Interviewer: The target is ribonuclease P protein component 2 from Candidatus Micrarchaeota.

Target sequence: MIPTMREKRRYIHFKLECNRRLSETEAKDELYNAILSFLGELGFSKANPRLVEFNDNSGILMCCNPEVQRVKAALALVDKIKGENGCIRVLKVSGMIGKLQ

Starting nanobody, numbered sequentially along the chain: QVQLVESGGGLVQAGGSLRLSCAASGSILSINVMGWYRQAPGKQRELVAAIDTDGDIKYADSVKGRFTISRDNAKNTVYLQMNSLKPGDTAVYYCNLIDIGDDGVVQYWGQGTQVTVSS

All structures and outcomes here are computed predictions, untested by experiment.

What does the first trial, I98V in the nanobody, do?

Designer: Predicted affinity decreases sharply. In the parent, the best design so far, I98 of CDR3 rests against A76 in a target helix. Valine is one carbon shorter and may not reach that small side chain. The variant has no reliable binding pose, so its contacts are unknown.

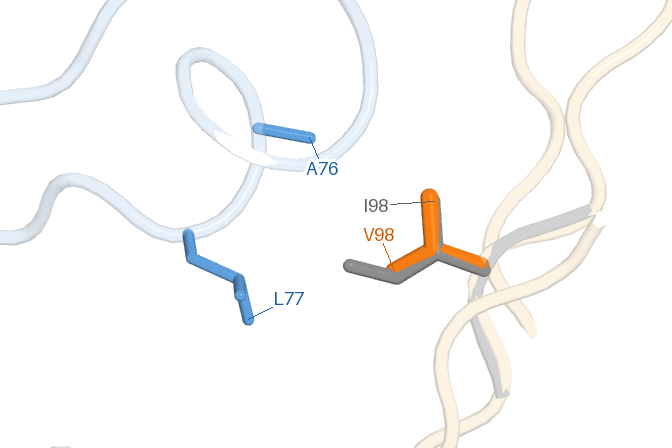
I98V overlaid on the parent's pose near target A76 and L77, with the old side chain gray, the new one orange and target residues blue. Only one of the repeated predictions is pictured each time, with dashes for its possible hydrogen bonds; the text counts only contacts that most of the models share.

Interviewer: What about V33D with D102Y?

Designer: There is a large decrease in predicted affinity, and no dependable pose. V33 in CDR1 lies against target A73 and L77, while the backbone of D102 in CDR3 hydrogen-bonds to target K72. Burying a charge on that nonpolar patch is probably costly, but tyrosine could contribute too.

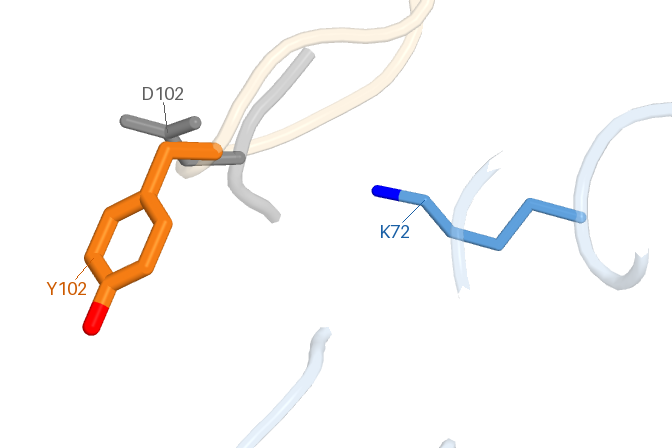
D102Y overlaid on the parent's pose beside target K72.

Interviewer: And I100V with G101V?

Designer: Predicted affinity decreases steeply. In the parent's CDR3, I100 covers target Q69, K72 and A73, and its backbone bonds to Q69. The G101 backbone bonds to Q69 and K72. Valine may be unable to adopt the glycine's conformation, though with both replacements present and no trustworthy pose, that is conjecture.

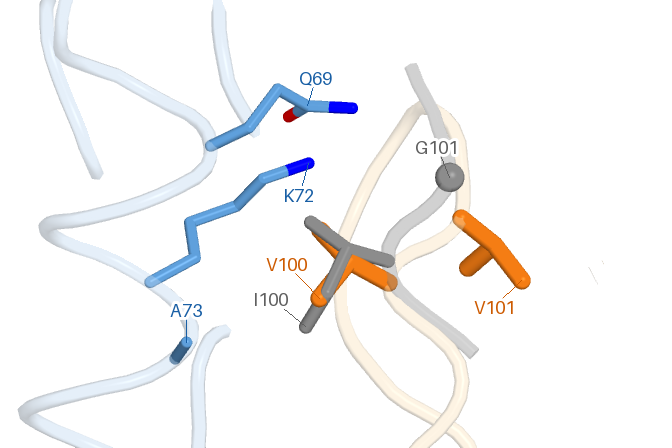
I100V and G101V with target Q69, K72 and A73.

Interviewer: How does V33M with A50I fare?

Designer: Predicted affinity decreases greatly, and the placement becomes uncertain. V33 and the CDR2 residue A50 both touch target L77. The replacements stay hydrophobic but add bulk, so either could crowd this spot.

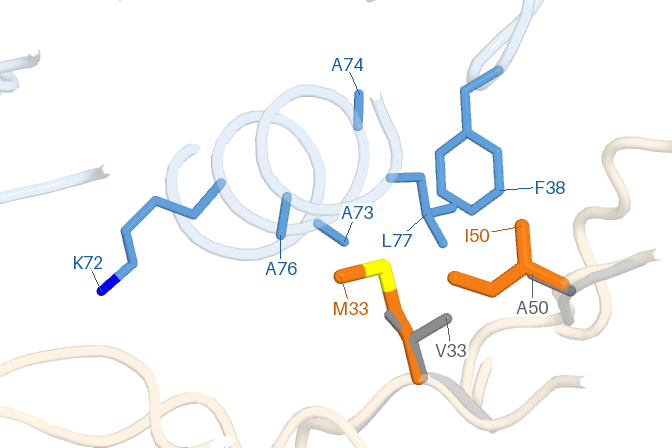
V33M and A50I overlaid on the parent's pose near target F38, A73 and L77.

Interviewer: What happens with D52E and G104L?

Designer: The pair brings a large decrease in predicted affinity. D52 in CDR2 sits against target F38, and G104 in CDR3 only grazes target K72 and V90. Both positions grow, which may disturb the fit, but there is no credible pose to show how.

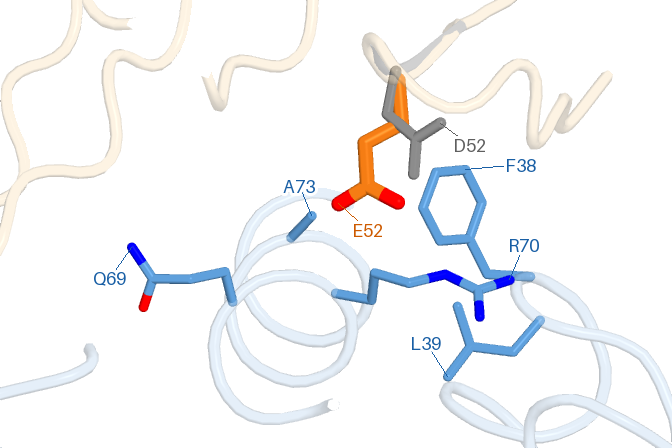
D52E overlaid on the parent's pose near target F38 and R70.

Interviewer: And G104N alone?

Designer: Predicted affinity decreases sharply, with no settled pose. The glycine's slight contact with the target doesn't explain this. Perhaps the loop needs its flexibility, or has no room for a side chain there.

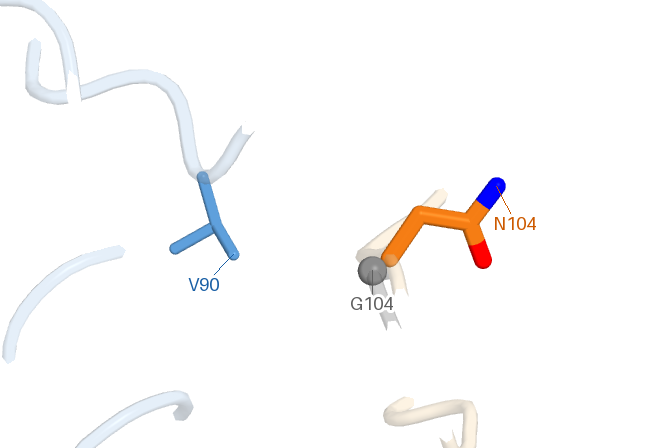
G104N beside target V90.

Interviewer: What comes of I98P with I100R?

Designer: Predicted affinity decreases heavily, and the binder has no clear placement. The two isoleucines cover target A76 and the neighboring Q69, K72 and A73. Proline removes a backbone NH and constrains the chain, while arginine brings positive charge near target K72. Either could be responsible.

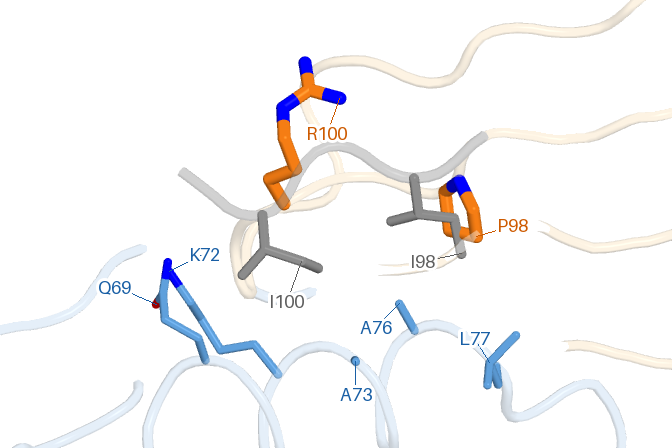
I98P and I100R overlaid on the parent's pose near target Q69, K72, A73 and A76.

Interviewer: How about V33M with D54E?

Designer: The decrease in predicted affinity is large. Besides changing the contact with target A73 and L77, this lengthens D54 in CDR2, which forms a salt bridge with target R70. Glutamate keeps the charge, but the pose is too uncertain to say whether the bridge survives.

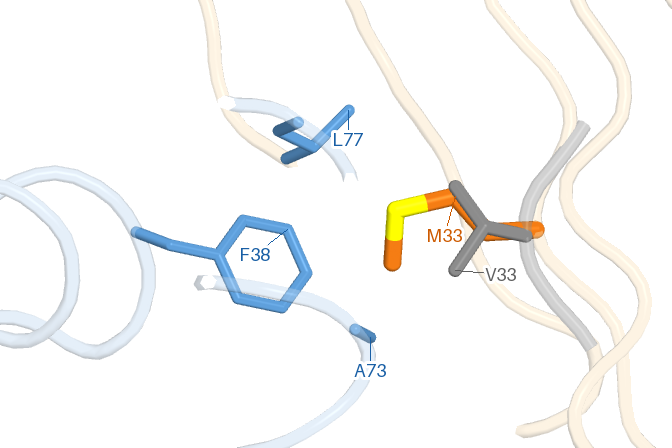
V33M with target F38, A73 and L77.

Interviewer: And V33M by itself?

Designer: Predicted affinity again decreases sharply, without a reliable pose. Methionine alone could therefore account for both earlier pairs containing it, leaving A50I and D54E unjudged. The space against target A73 and L77 seems to suit a compact hydrophobic residue.

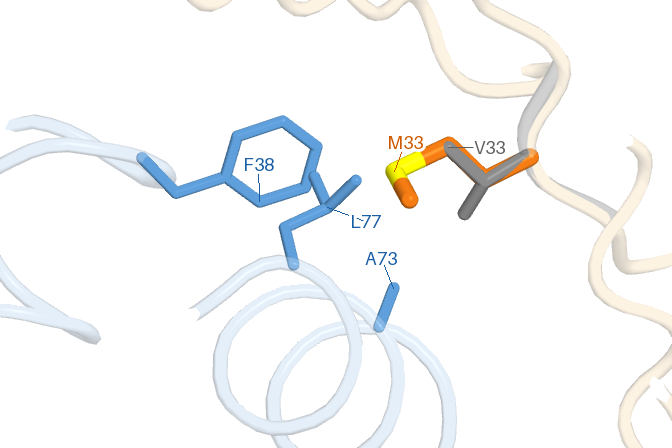
V33M overlaid on the parent's pose near target F38, A73 and L77.

Interviewer: What does D52Q with I98V give?

Designer: It gives a large decrease in predicted affinity and no convincing pose. The replacements alter the contacts with target F38 and A76. Since I98V is that damaging alone, we learn little about glutamine at 52.

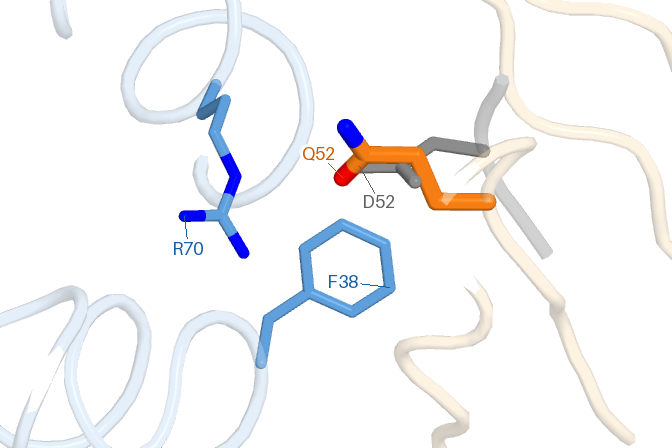
D52Q with target F38 and R70.

Interviewer: What about D103P with G104D?

Designer: Predicted affinity decreases greatly, and the pose is unresolved. The backbone of D103 in CDR3 hydrogen-bonds to target K72, and proline could bend it out of position. However, every variant that gives G104 a side chain fares this poorly, so losing the glycine may be enough.

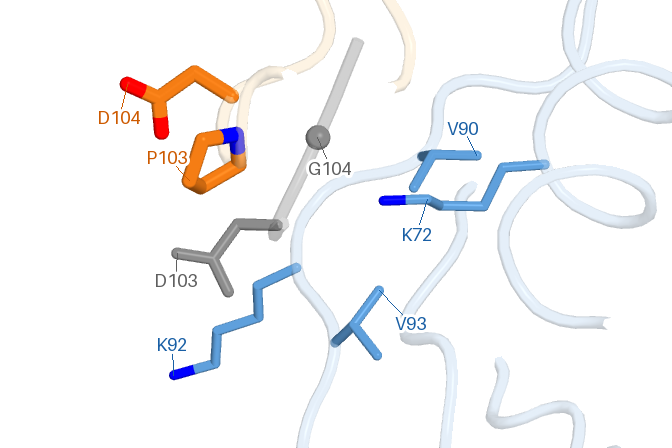
D103P and G104D overlaid on the parent's pose near target K72, V90, K92 and V93.

Interviewer: And V105E?

Designer: A steep decrease in predicted affinity follows, with no dependable pose. V105 in CDR3 only brushes target K72 and A76. Glutamate might in principle pair with the lysine, but I infer that this largely nonpolar spot disfavors its charge.

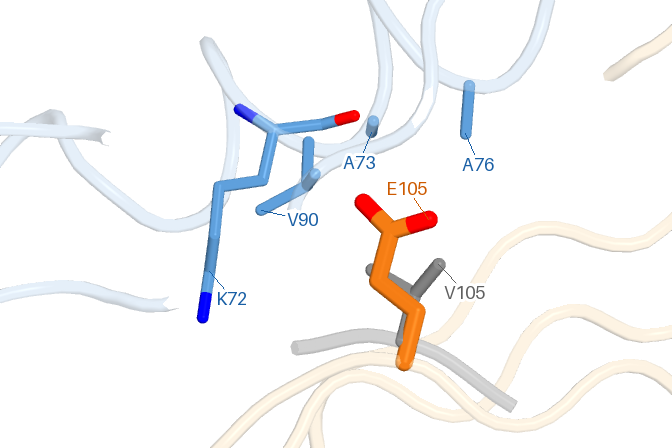
V105E overlaid on the parent's pose near target K72, A76 and V90.

Interviewer: How does D52N fare?

Designer: Predicted affinity increases, and this becomes the parent. Asparagine lies against target F38 as aspartate does, with similar size but no charge, which may sit better beside an aromatic ring. Elsewhere, the binder's D103 gains contact with K92 and a hydrogen bond to the backbone of V93, both in a target strand.

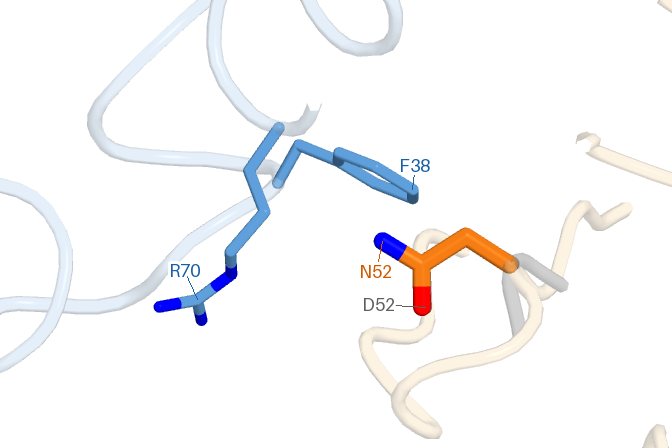
D52N with target F38 and R70.

Interviewer: What does D54Q with I100V do to that parent?

Designer: Predicted affinity is essentially unchanged, so neither is kept. D54 hardly reaches target R70 in this parent, whereas glutamine rests against it. V100 still covers target Q69, K72 and A73, but its backbone bond to Q69 goes. So do the bonds from G101 to target Q69 and from D103 to target V93. In exchange, the G104 backbone bonds to target K72, and V105 leans on that lysine.

Valine at 100 is tolerated here, which casts suspicion on G101V in the earlier pair, although the parent differs.

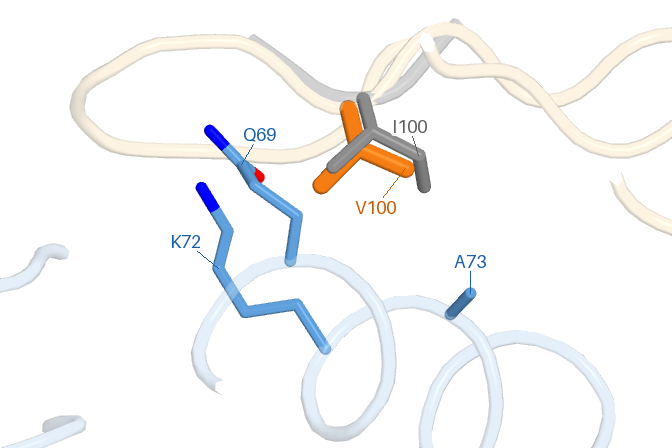
I100V with target Q69, K72 and A73.

Interviewer: And N52S with Q107H?

Designer: Predicted affinity increases, and both are carried forward. Serine keeps the contact with target F38, and the binder's D54 now lies against target R70. In CDR3, histidine at 107 only skims target A76, as glutamine does. The result fits a preference for small, neutral residues at 52, but neither replacement can be credited separately.

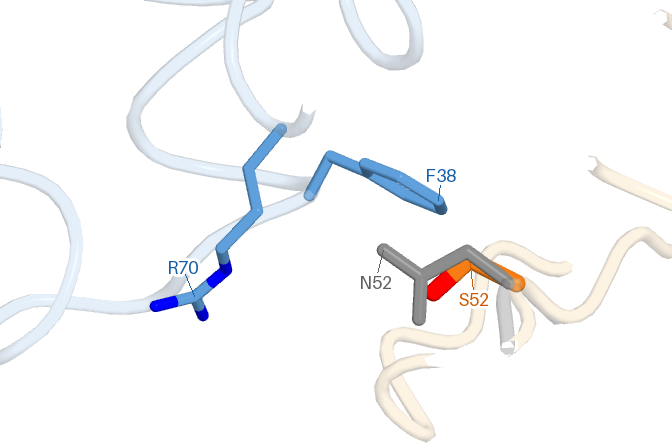
N52S with target F38 and R70.

Interviewer: What happens with I31F and V105F?

Designer: The pair increases predicted affinity and joins the parent. In CDR1, I31 touches only target Q69, while phenylalanine also reaches R70 and A73. V105 rests on target A76 in this parent, and phenylalanine extends to target V90. The backbone bond from framework L47 to target D79 is lost, as is D54's contact with target R70. Broader nonpolar coverage plausibly outweighs those losses, though each ring's share is unknown.

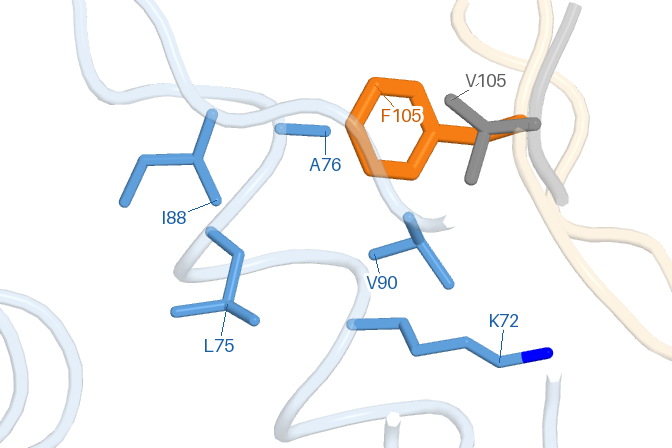
V105F with target K72, L75, A76, I88 and V90.

Interviewer: How about I100T with D102E?

Designer: Predicted affinity stays about level, so the parent stands. Threonine keeps the backbone bond to target Q69 and the contacts with K72 and A73. It trades packing against Q69 for a side-chain hydrogen bond, and adds a backbone bond to K72. E102 loses the backbone bond to target K72 and only grazes K72 and V93. Elsewhere, D54 forms a salt bridge with target R70 and the G104 backbone bonds to target K72, while V33 loses target A73. The gains and losses appear to cancel.

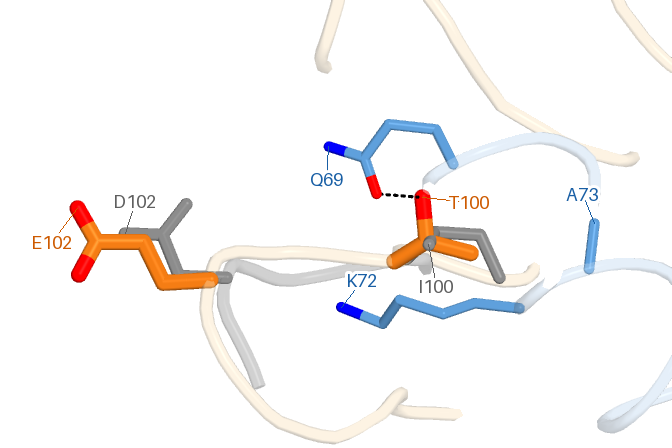
I100T and D102E with target Q69, K72 and A73.

Interviewer: Which design is best overall?

Designer: It is the one carrying I31F, D52S, V105F and Q107H. Its predicted affinity shows a large increase over the start, and its interface is modelled with confidence.

Final sequence: QVQLVESGGGLVQAGGSLRLSCAASGSILSFNVMGWYRQAPGKQRELVAAISTDGDIKYADSVKGRFTISRDNAKNTVYLQMNSLKPGDTAVYYCNLIDIGDDGFVHYWGQGTQVTVSS

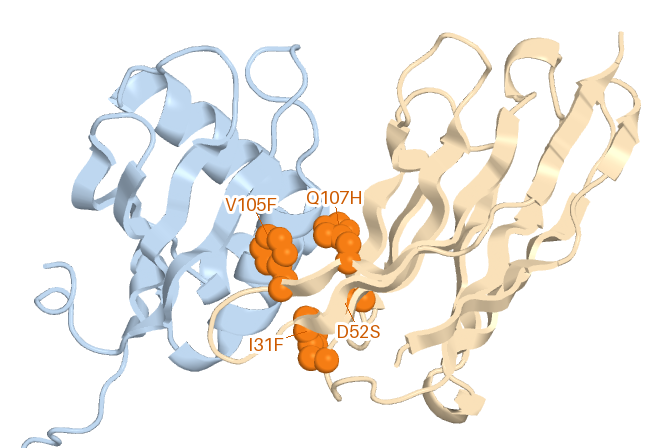
The whole final complex, with the target pale blue, the binder pale orange and side chains that differ from the start as orange spheres.

Interviewer: What does this target want from a binder?

Designer: The predictions favor close nonpolar coverage of target A73, A76 and L77, supplied by compact V33 and A50 and the longer I98. Around that core, they favor phenylalanines at 31 and 105, tested together, which reach target R70 and V90. Target F38 is best met by a small, uncharged residue at 52, alongside the binder's V33, D56 and K58.

Target Q69 and K72 take hydrogen bonds from the CDR3 backbone at 100 to 103, so loop shape appears important. Position 100 accepts isoleucine and, in the pairs tried, valine or threonine. The other polar links are D56 to target R70, framework Q44 to target N85, and D103 and H107 to the backbone of target V93 and A76, respectively.

The predictions argue against lengthening V33, shortening I98, putting negative charge at 105 or replacing G104. On the weaker evidence of paired replacements, they also discourage charge at 33, replacing G101 and introducing proline into CDR3.